# Shaping a minibinder for a putative lactoylglutathione lyase

The target is a putative lactoylglutathione lyase from Nostocales. Its site combines the N-terminal stretch of the chain with several strands and loops, mixing hydrophobic and polar side chains.

Target sequence: MTFTINISPVLLVYDFERSLVFYDATMTALSFPRCKNFEANGMREAQYCLDEDSDSKVLSLIETRDLPGTTQLFTSLSSFPAKNQSAVDTFFAAAIANGATEIEKPGLREDNYYSTSVKDLDGNHIGAFWRNSN

The starting minibinder, 94 residues and mostly helical: MSDTLESPKQLFAQVYTHLLKLLKKYGVKSVKKDFKKLAEAAKKGPKAFLREAIKIIRKEKKAYGIKKEDLKDVIELMMTLSDDPEEVENVLNE

Folding the sequences together gives this model.
């Protein structure tokens, strides 16, 4: 374990099929492919990973049809690293094209930080960032 | 910065998710009612959330015979978040 608590985000989604389309598009922009898609105990789950064959999760989506909208009670910004500014821009464009609500357009922030954030189809706060270390 | 990677809300989401998976695994009929109460408790703060989660676990463990080994993950998460980990851990032994 190389950092503090290394917990990948878990997002609860109401319409699993629509959320797969959304997250396939947005996570592909960041080079995080879907590595798992399965169903257990009447609940569907998808996982996005560092690469297709990895167990290194960066995001889990879990279907919850019984309790729509409850994800907002526990959601903080889940921001994902991007390889460059272009990936941040692509993430945002994909999110908007797939029904996201804009919070912050891609742009330079303090400390040489380039980022964006949106609400997904269920109101989860998600984003992408790139930090120029030079 | 580190706040986005280490969020107490994400740990509570993990408790919520693990508990939901557990109750659905056992076919608990009252899962919707339980989670409405849990969501209401979450609005009052972390102590109220954990107290309600313990209450749900005690009730449904008895009602559905939930096995100790199936509770370990959610109990460990709750112990991490609790000011009184022993109280949380005792749920396993009841």
């Amino acid at each position: 374990m190389t950092f503090t608590i290394n917990i990948s985000p878990v997002l609860l989604v109401y319409d699993f099929e629509r959320s797969l389309v959304f997250y396939d598009a947005t996570m592909t922009a960041l080079s995080f492919p879907r590595c798992k898609n399965f169903e257990a105990n009447g609940m569907r789950e998808a996982q996005y990973c560092l690469d297709e064959d990895s167990d290194s999760k960066v995001l889990s989506l879990i279907e919850t049809r019984d309790l729509p909208g409850t994800t907002q009670l526990f959601t903080s910004l889940s921001s994902f690293p991007a390889k460059n500014q272009s990936a941040v821009d692509t993430f945002f464009a994909a999110a908007i094209a797939n029904g996201a609500t804009e919070i912050e357009k891609p742009g330079l922030r303090e400390d040489n930080y380039y980022s964006t954030s949106v609400k997904d189809l269920d109101g989860n706060h998600i984003g992408a960032f790139w930090r120029n270390s030079n | 910065m580190s706040d986005t990677l280490e969020s107490p809300k994400q740990l509570f989401a993990q408790v919520y998710t693990h508990l939901l998976k557990l109750l659905k695994k056992y076919g608990v009929k009252s899962v919707k009612k339980d989670f409405k109460k849990l969501a209401e408790a979450a609005k009052k703060g972390p102590k109220a959330f954990l107290r309600e989660a313990i209450k749900i676990i005690r009730k449904e463990k008895k009602a559905y015979g939930i096995k100790k080994e199936d509770l370990k993950d959610v109990i460990e998460l709750m112990m991490t978040l609790s000011d009184d980990p022993e109280e949380v851990e005792n749920v396993l032994n009841e």

All structures and binding changes here come from computation, not experiments. Each mutant is built from and compared with the parent sequence, meaning the best design so far.

## 1. Positions 35 and 49

Replacing F with Y at position 35 and F with Q at position 49 lowers computed binding. Binder F35, in helix 2, has no consistent target contact, while F49, in helix 3, rests against target F74. The mutant cannot be placed reliably, so lost aromatic packing is only a possible cause.

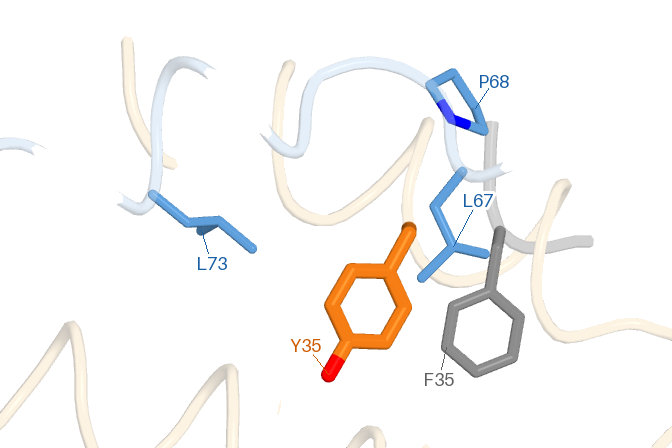
F to Y at position 35, with the old side chain gray, the new one orange, and target L67, P68 and L73 blue. Only one of the repeated predictions is pictured each time, with dashes for its possible hydrogen bonds; a bond that most other predictions lack is treated as absent in the text.

## 2. Positions 13 and 16

A to V at position 13 with Y to S at position 16 ranks about the same. In a shifted pose, valine adds target V10 and L12 to its F74 contact, while serine keeps F74 but loses L12 and T70. These helix 1 changes may offset each other.

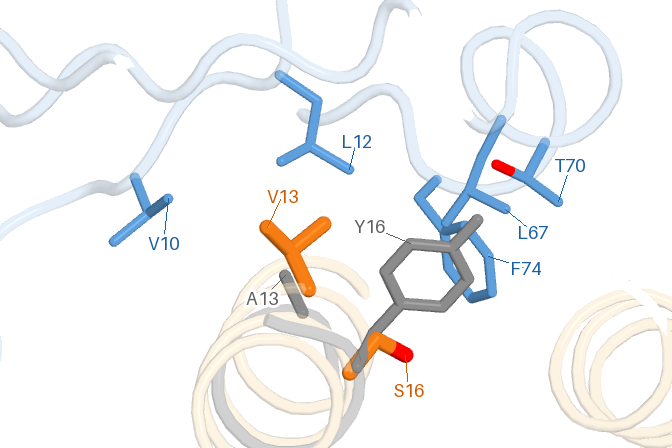
A to V at position 13 and Y to S at position 16, with target V10, L12, T70 and F74.

## 3. Position 49

F to W at position 49 leaves computed binding essentially unchanged. Either ring lies against target F74, and the larger one finds no additional partner.

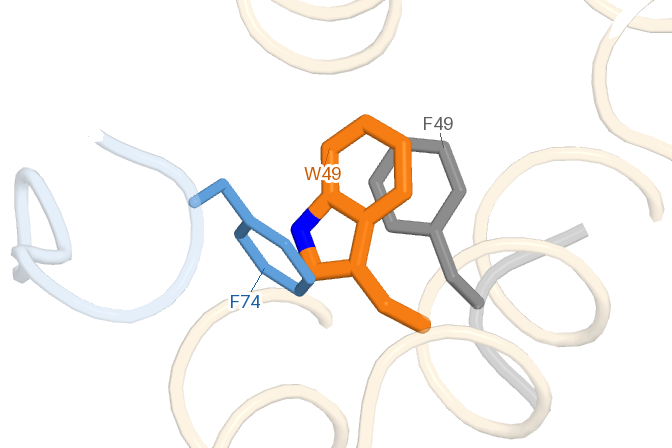
F to W at position 49, beside target F74.

## 4. Positions 9 and 32

With K to H at position 9 and K to E at position 32, the ranking holds steady. Histidine keeps helix 1 touching target S76. In helix 2, glutamate trades target D66 for L67, perhaps avoiding a like charge.

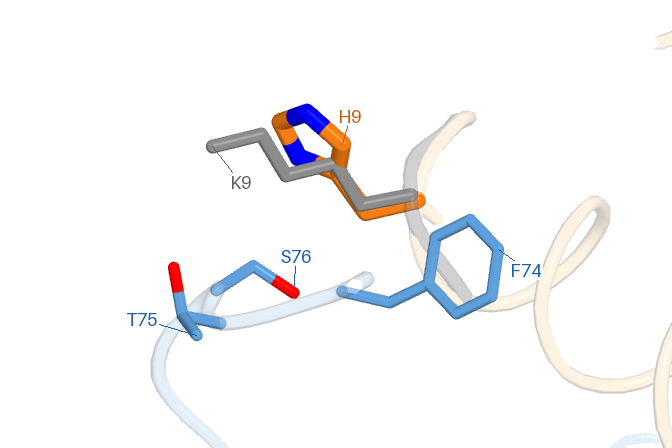
K to H at position 9, near target F74, T75 and S76.

## 5. Positions 39 and 42

A to L at position 39 plus A to G at position 42 makes little predicted difference. Leucine reaches target L73 and F74, while glycine gives up F74, so helix 2 seems mainly to relocate its hydrophobic contact.

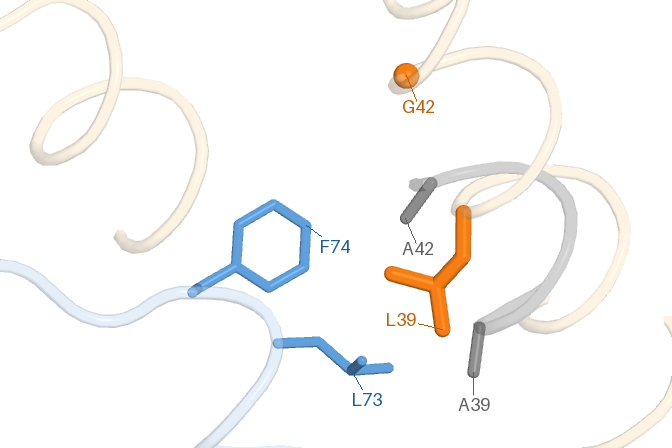
A to L at position 39 and A to G at position 42, with target L73 and F74.

## 6. Positions 24 and 32

K to R at both positions 24 and 32 ranks level with the parent sequence. Both stay positive: binder R24 retains the salt bridge to target D66, and binder R32 hydrogen bonds to that residue's backbone, without evident benefit.

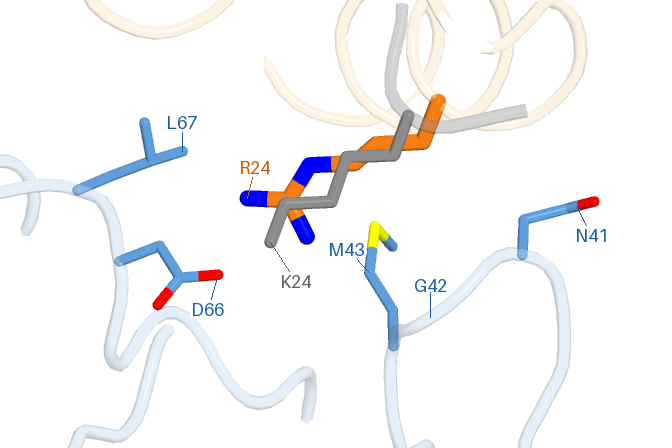
K to R at position 24, near target N41, M43 and D66.

## 7. Positions 16 and 39

Computed binding hardly moves with Y to F at position 16 and A to K at position 39. Removing the hydroxyl costs a hydrogen bond to target T70, but the ring stays packed. The lysine bonds to the backbone of target P68, possibly compensating. The starting design remains the parent sequence.

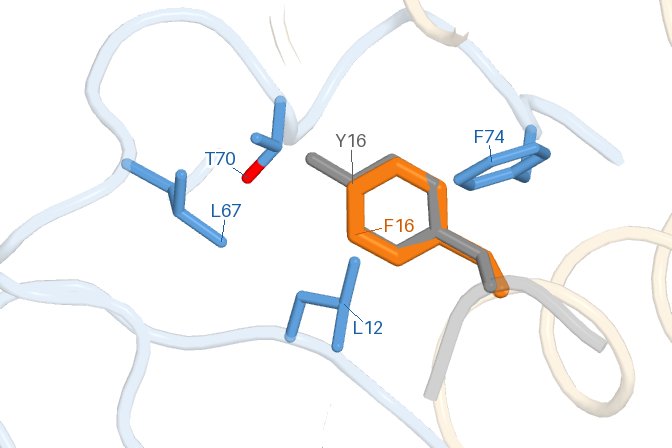
Y to F at position 16, among target L12, L67, T70 and F74.

## 8. Position 24

With K to Y at position 24, the design is predicted to bind far more tightly. The helix 1 lysine touches target M43 and forms a salt bridge with D66. Tyrosine instead lies against target G42 and M43, its backbone hydrogen bonding to N41.

Glycine's lack of a side chain may leave a good surface for a flat ring, though the whole pose shifts too, so the gain need not be local. This mutant becomes the parent sequence.

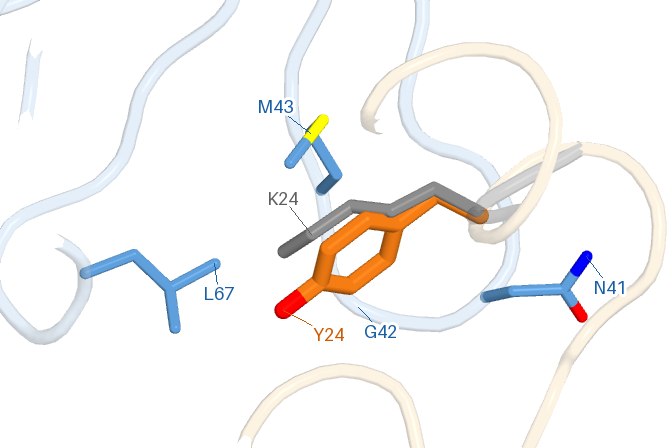
K to Y at position 24, with target N41, G42 and M43 and the old binder overlaid on the new pose.

## 9. Positions 20 and 35

L to P at position 20 with F to H at position 35 ranks far lower. Binder L20 nestles against target L12, I62 and L67, whereas binder F35 only grazes L67. No dependable pose emerges. Proline plausibly disrupts helix 1, but the histidine could also contribute.

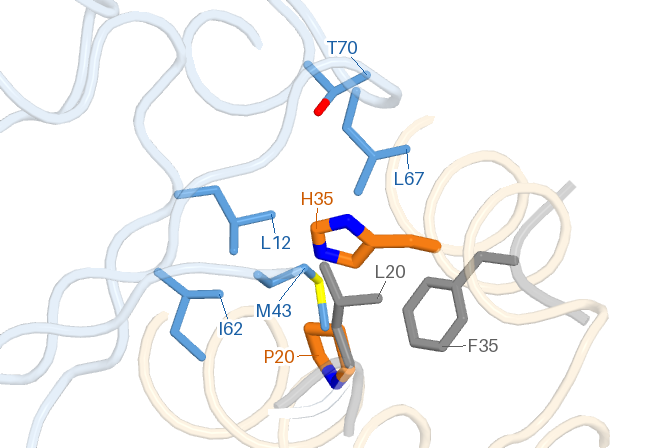
L to P at position 20 and F to H at position 35, near target L12, I62 and L67.

## 10. Positions 17 and 39

T to A at position 17 and A to L at position 39 leave the design about as likely to bind, by the model. In helix 1, alanine loses threonine's hydrogen bond to the target V10 backbone but still touches V10 and L12. Leucine reaches target T70 and F74. Neither replacement is kept here.

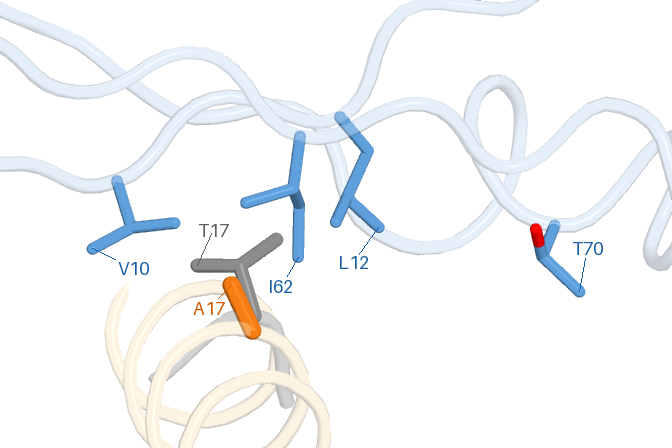
T to A at position 17, with target V10, L12, I62 and T70.

## 11. Position 18

H to F at position 18 sends computed binding sharply down. The helix 1 histidine touches target I7 and V10 and hydrogen bonds to the S8 backbone. Phenylalanine holds no lasting contact, and the pose moves. Its ring cannot make that bond, which suggests histidine's polarity helps anchor the helix.

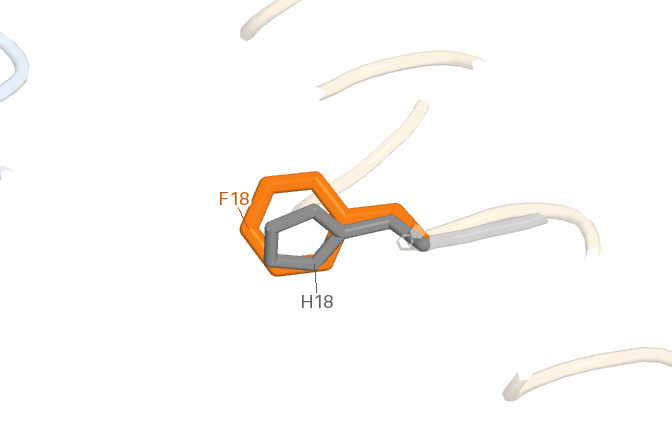
H to F at position 18, with the old binder overlaid on the new pose and no target residue near enough to draw.

## 12. Positions 3 and 12

Computed binding goes up with D to L at position 3 and F to M at position 12. Where aspartate only brushes target F3, leucine in the binder's strand pairs backbones with target I5 and touches I7, S8 and P9. Binder M1 also pairs with target I7. In helix 1, methionine reaches target F74, which the phenylalanine no longer contacts.

Strand pairing is an attractive explanation, but neither replacement is tested alone. Both enter the parent sequence.

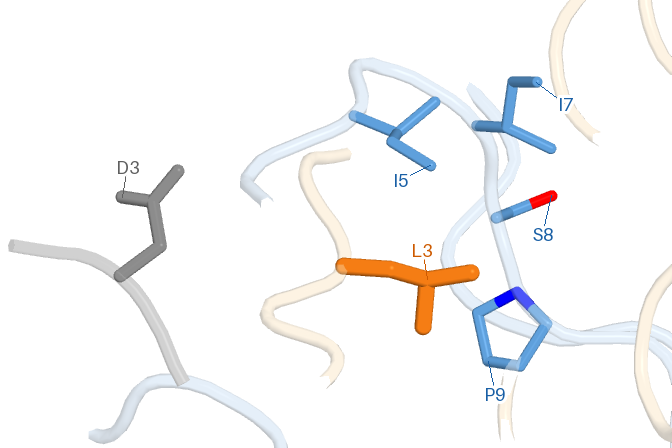
D to L at position 3, with target I5, I7, S8 and P9 and the old binder overlaid on the new pose.

## 13. Positions 11 and 17

L to Q at position 11 with T to A at position 17 ranks higher. Glutamine keeps helix 1 against target F3. Alanine drops the hydrogen bond to target V10 but touches both V10 and L12, and binder Q14 gains a hydrogen bond to target S76.

The same alanine belongs to a neutral pair in mutant 10, so the gain could reflect glutamine, the changed background or the combination. Both replacements carry forward.

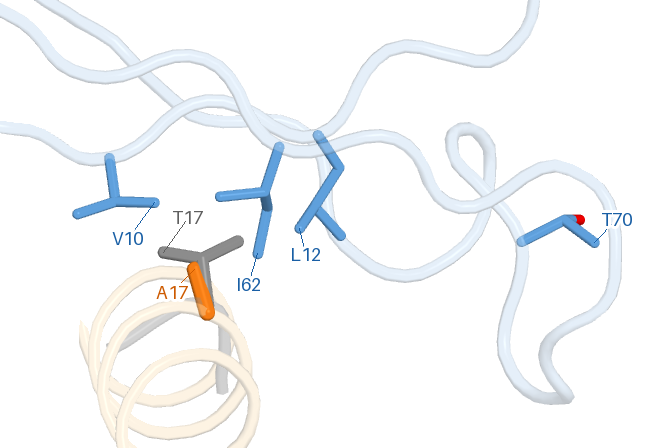
T to A at position 17, beside target V10, L12, I62 and T70.

## 14. Positions 49 and 73

The mutant with F to Y at position 49 and D to R at position 73 is predicted to bind much more weakly. Tyrosine still meets target F74, and arginine, in helix 4, still meets target I7. Binder M1, L3 and E76 lose some packing, but the contacts do not clearly explain so large a drop. Repulsion between arginine and target K57 is one possibility, a poorly accommodated hydroxyl another.

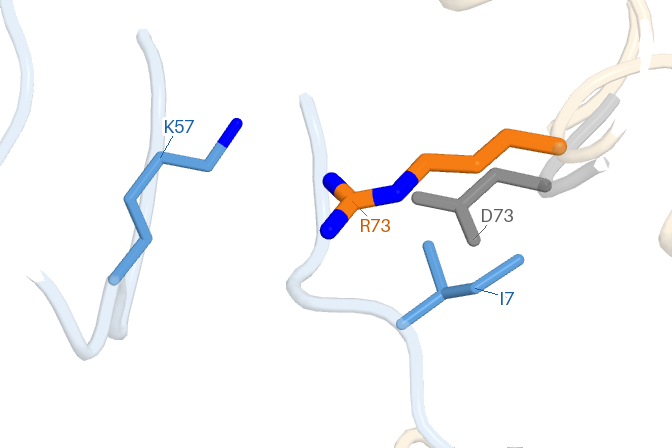
D to R at position 73, near target I7 and K57.

## 15. Position 3

L to V at position 3 ranks about equally. Valine loses leucine's packing but makes backbone hydrogen bonds with target I5 and I7, suggesting that pairing matters more here than side chain size.

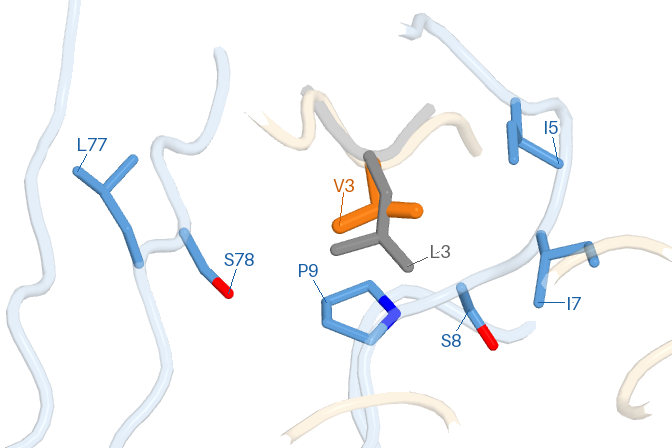
L to V at position 3, with target I5, I7, S8 and P9.

## 16. Positions 1 and 76

M to Q at position 1 and E to K at position 76 leave computed binding roughly where it is. At the binder's tip, glutamine keeps target S8 and V58 but loses P81 and the I7 backbone bond. In helix 4, lysine touches target I5 and I7 as glutamate does, presumably through its hydrocarbon stem.

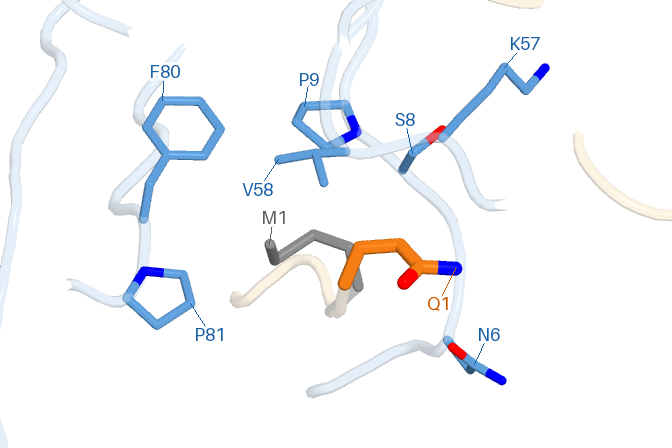
M to Q at position 1, near target S8, V58 and P81.

## 17. Position 3

L to I at position 3 has no appreciable effect on the ranking. Isoleucine loses packing with target I7 and S8 but keeps P9 and the I5 backbone bond, again pointing to the value of pairing. Leucine stays.

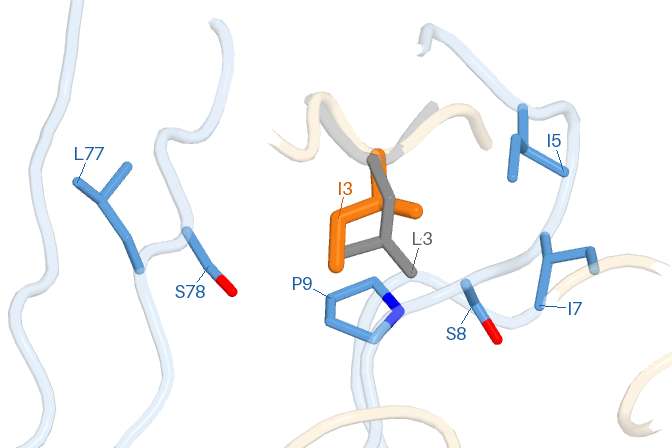
L to I at position 3, with target I5, I7, S8 and P9.

## What this target wants

The best design is mutant 13, which ranks far above the start and has a confidently predicted interface. It carries D to L at position 3, L to Q at position 11, F to M at position 12, T to A at position 17 and K to Y at position 24.

Final sequence: MSLTLESPKQQMAQVYAHLLKLLYKYGVKSVKKDFKKLAEAAKKGPKAFLREAIKIIRKEKKAYGIKKEDLKDVIELMMTLSDDPEEVENVLNE

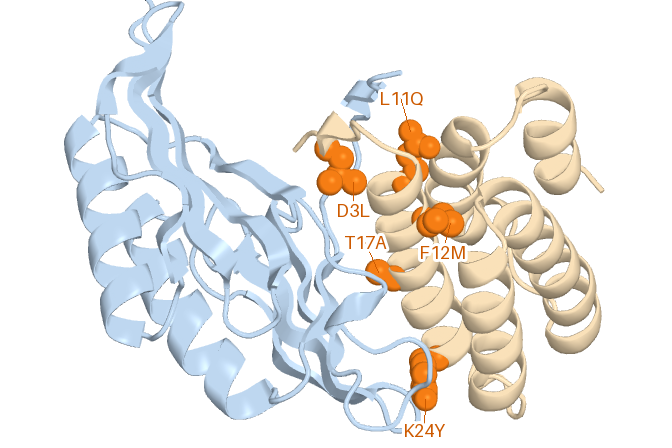
The final complex, with the target pale blue, the binder pale orange and side chains that differ from the start as orange spheres.

The predictions favor an interface built on helix 1. The clearest evidence, from single replacements, supports tyrosine at position 24, beside target M43, and histidine at 18, bonding to the target S8 backbone. Between them, leucine at 20 covers target I62 and L67. Small alanine fits at 17, while binder Q14 and K21 supply polar contacts.

They also favor an N-terminal strand paired with the target's own, with leucine, valine or isoleucine at position 3. Around target F74, the best design places alanines at 13, 39 and 42 and aromatic rings at 16 and 49, where enlarging the latter to tryptophan brings no predicted gain.

By the model, avoid phenylalanine at 18. Three pairs also fare poorly, though the blame within each is unresolved: proline at 20 with histidine at 35, tyrosine at 35 with glutamine at 49, and tyrosine at 49 with arginine at 73.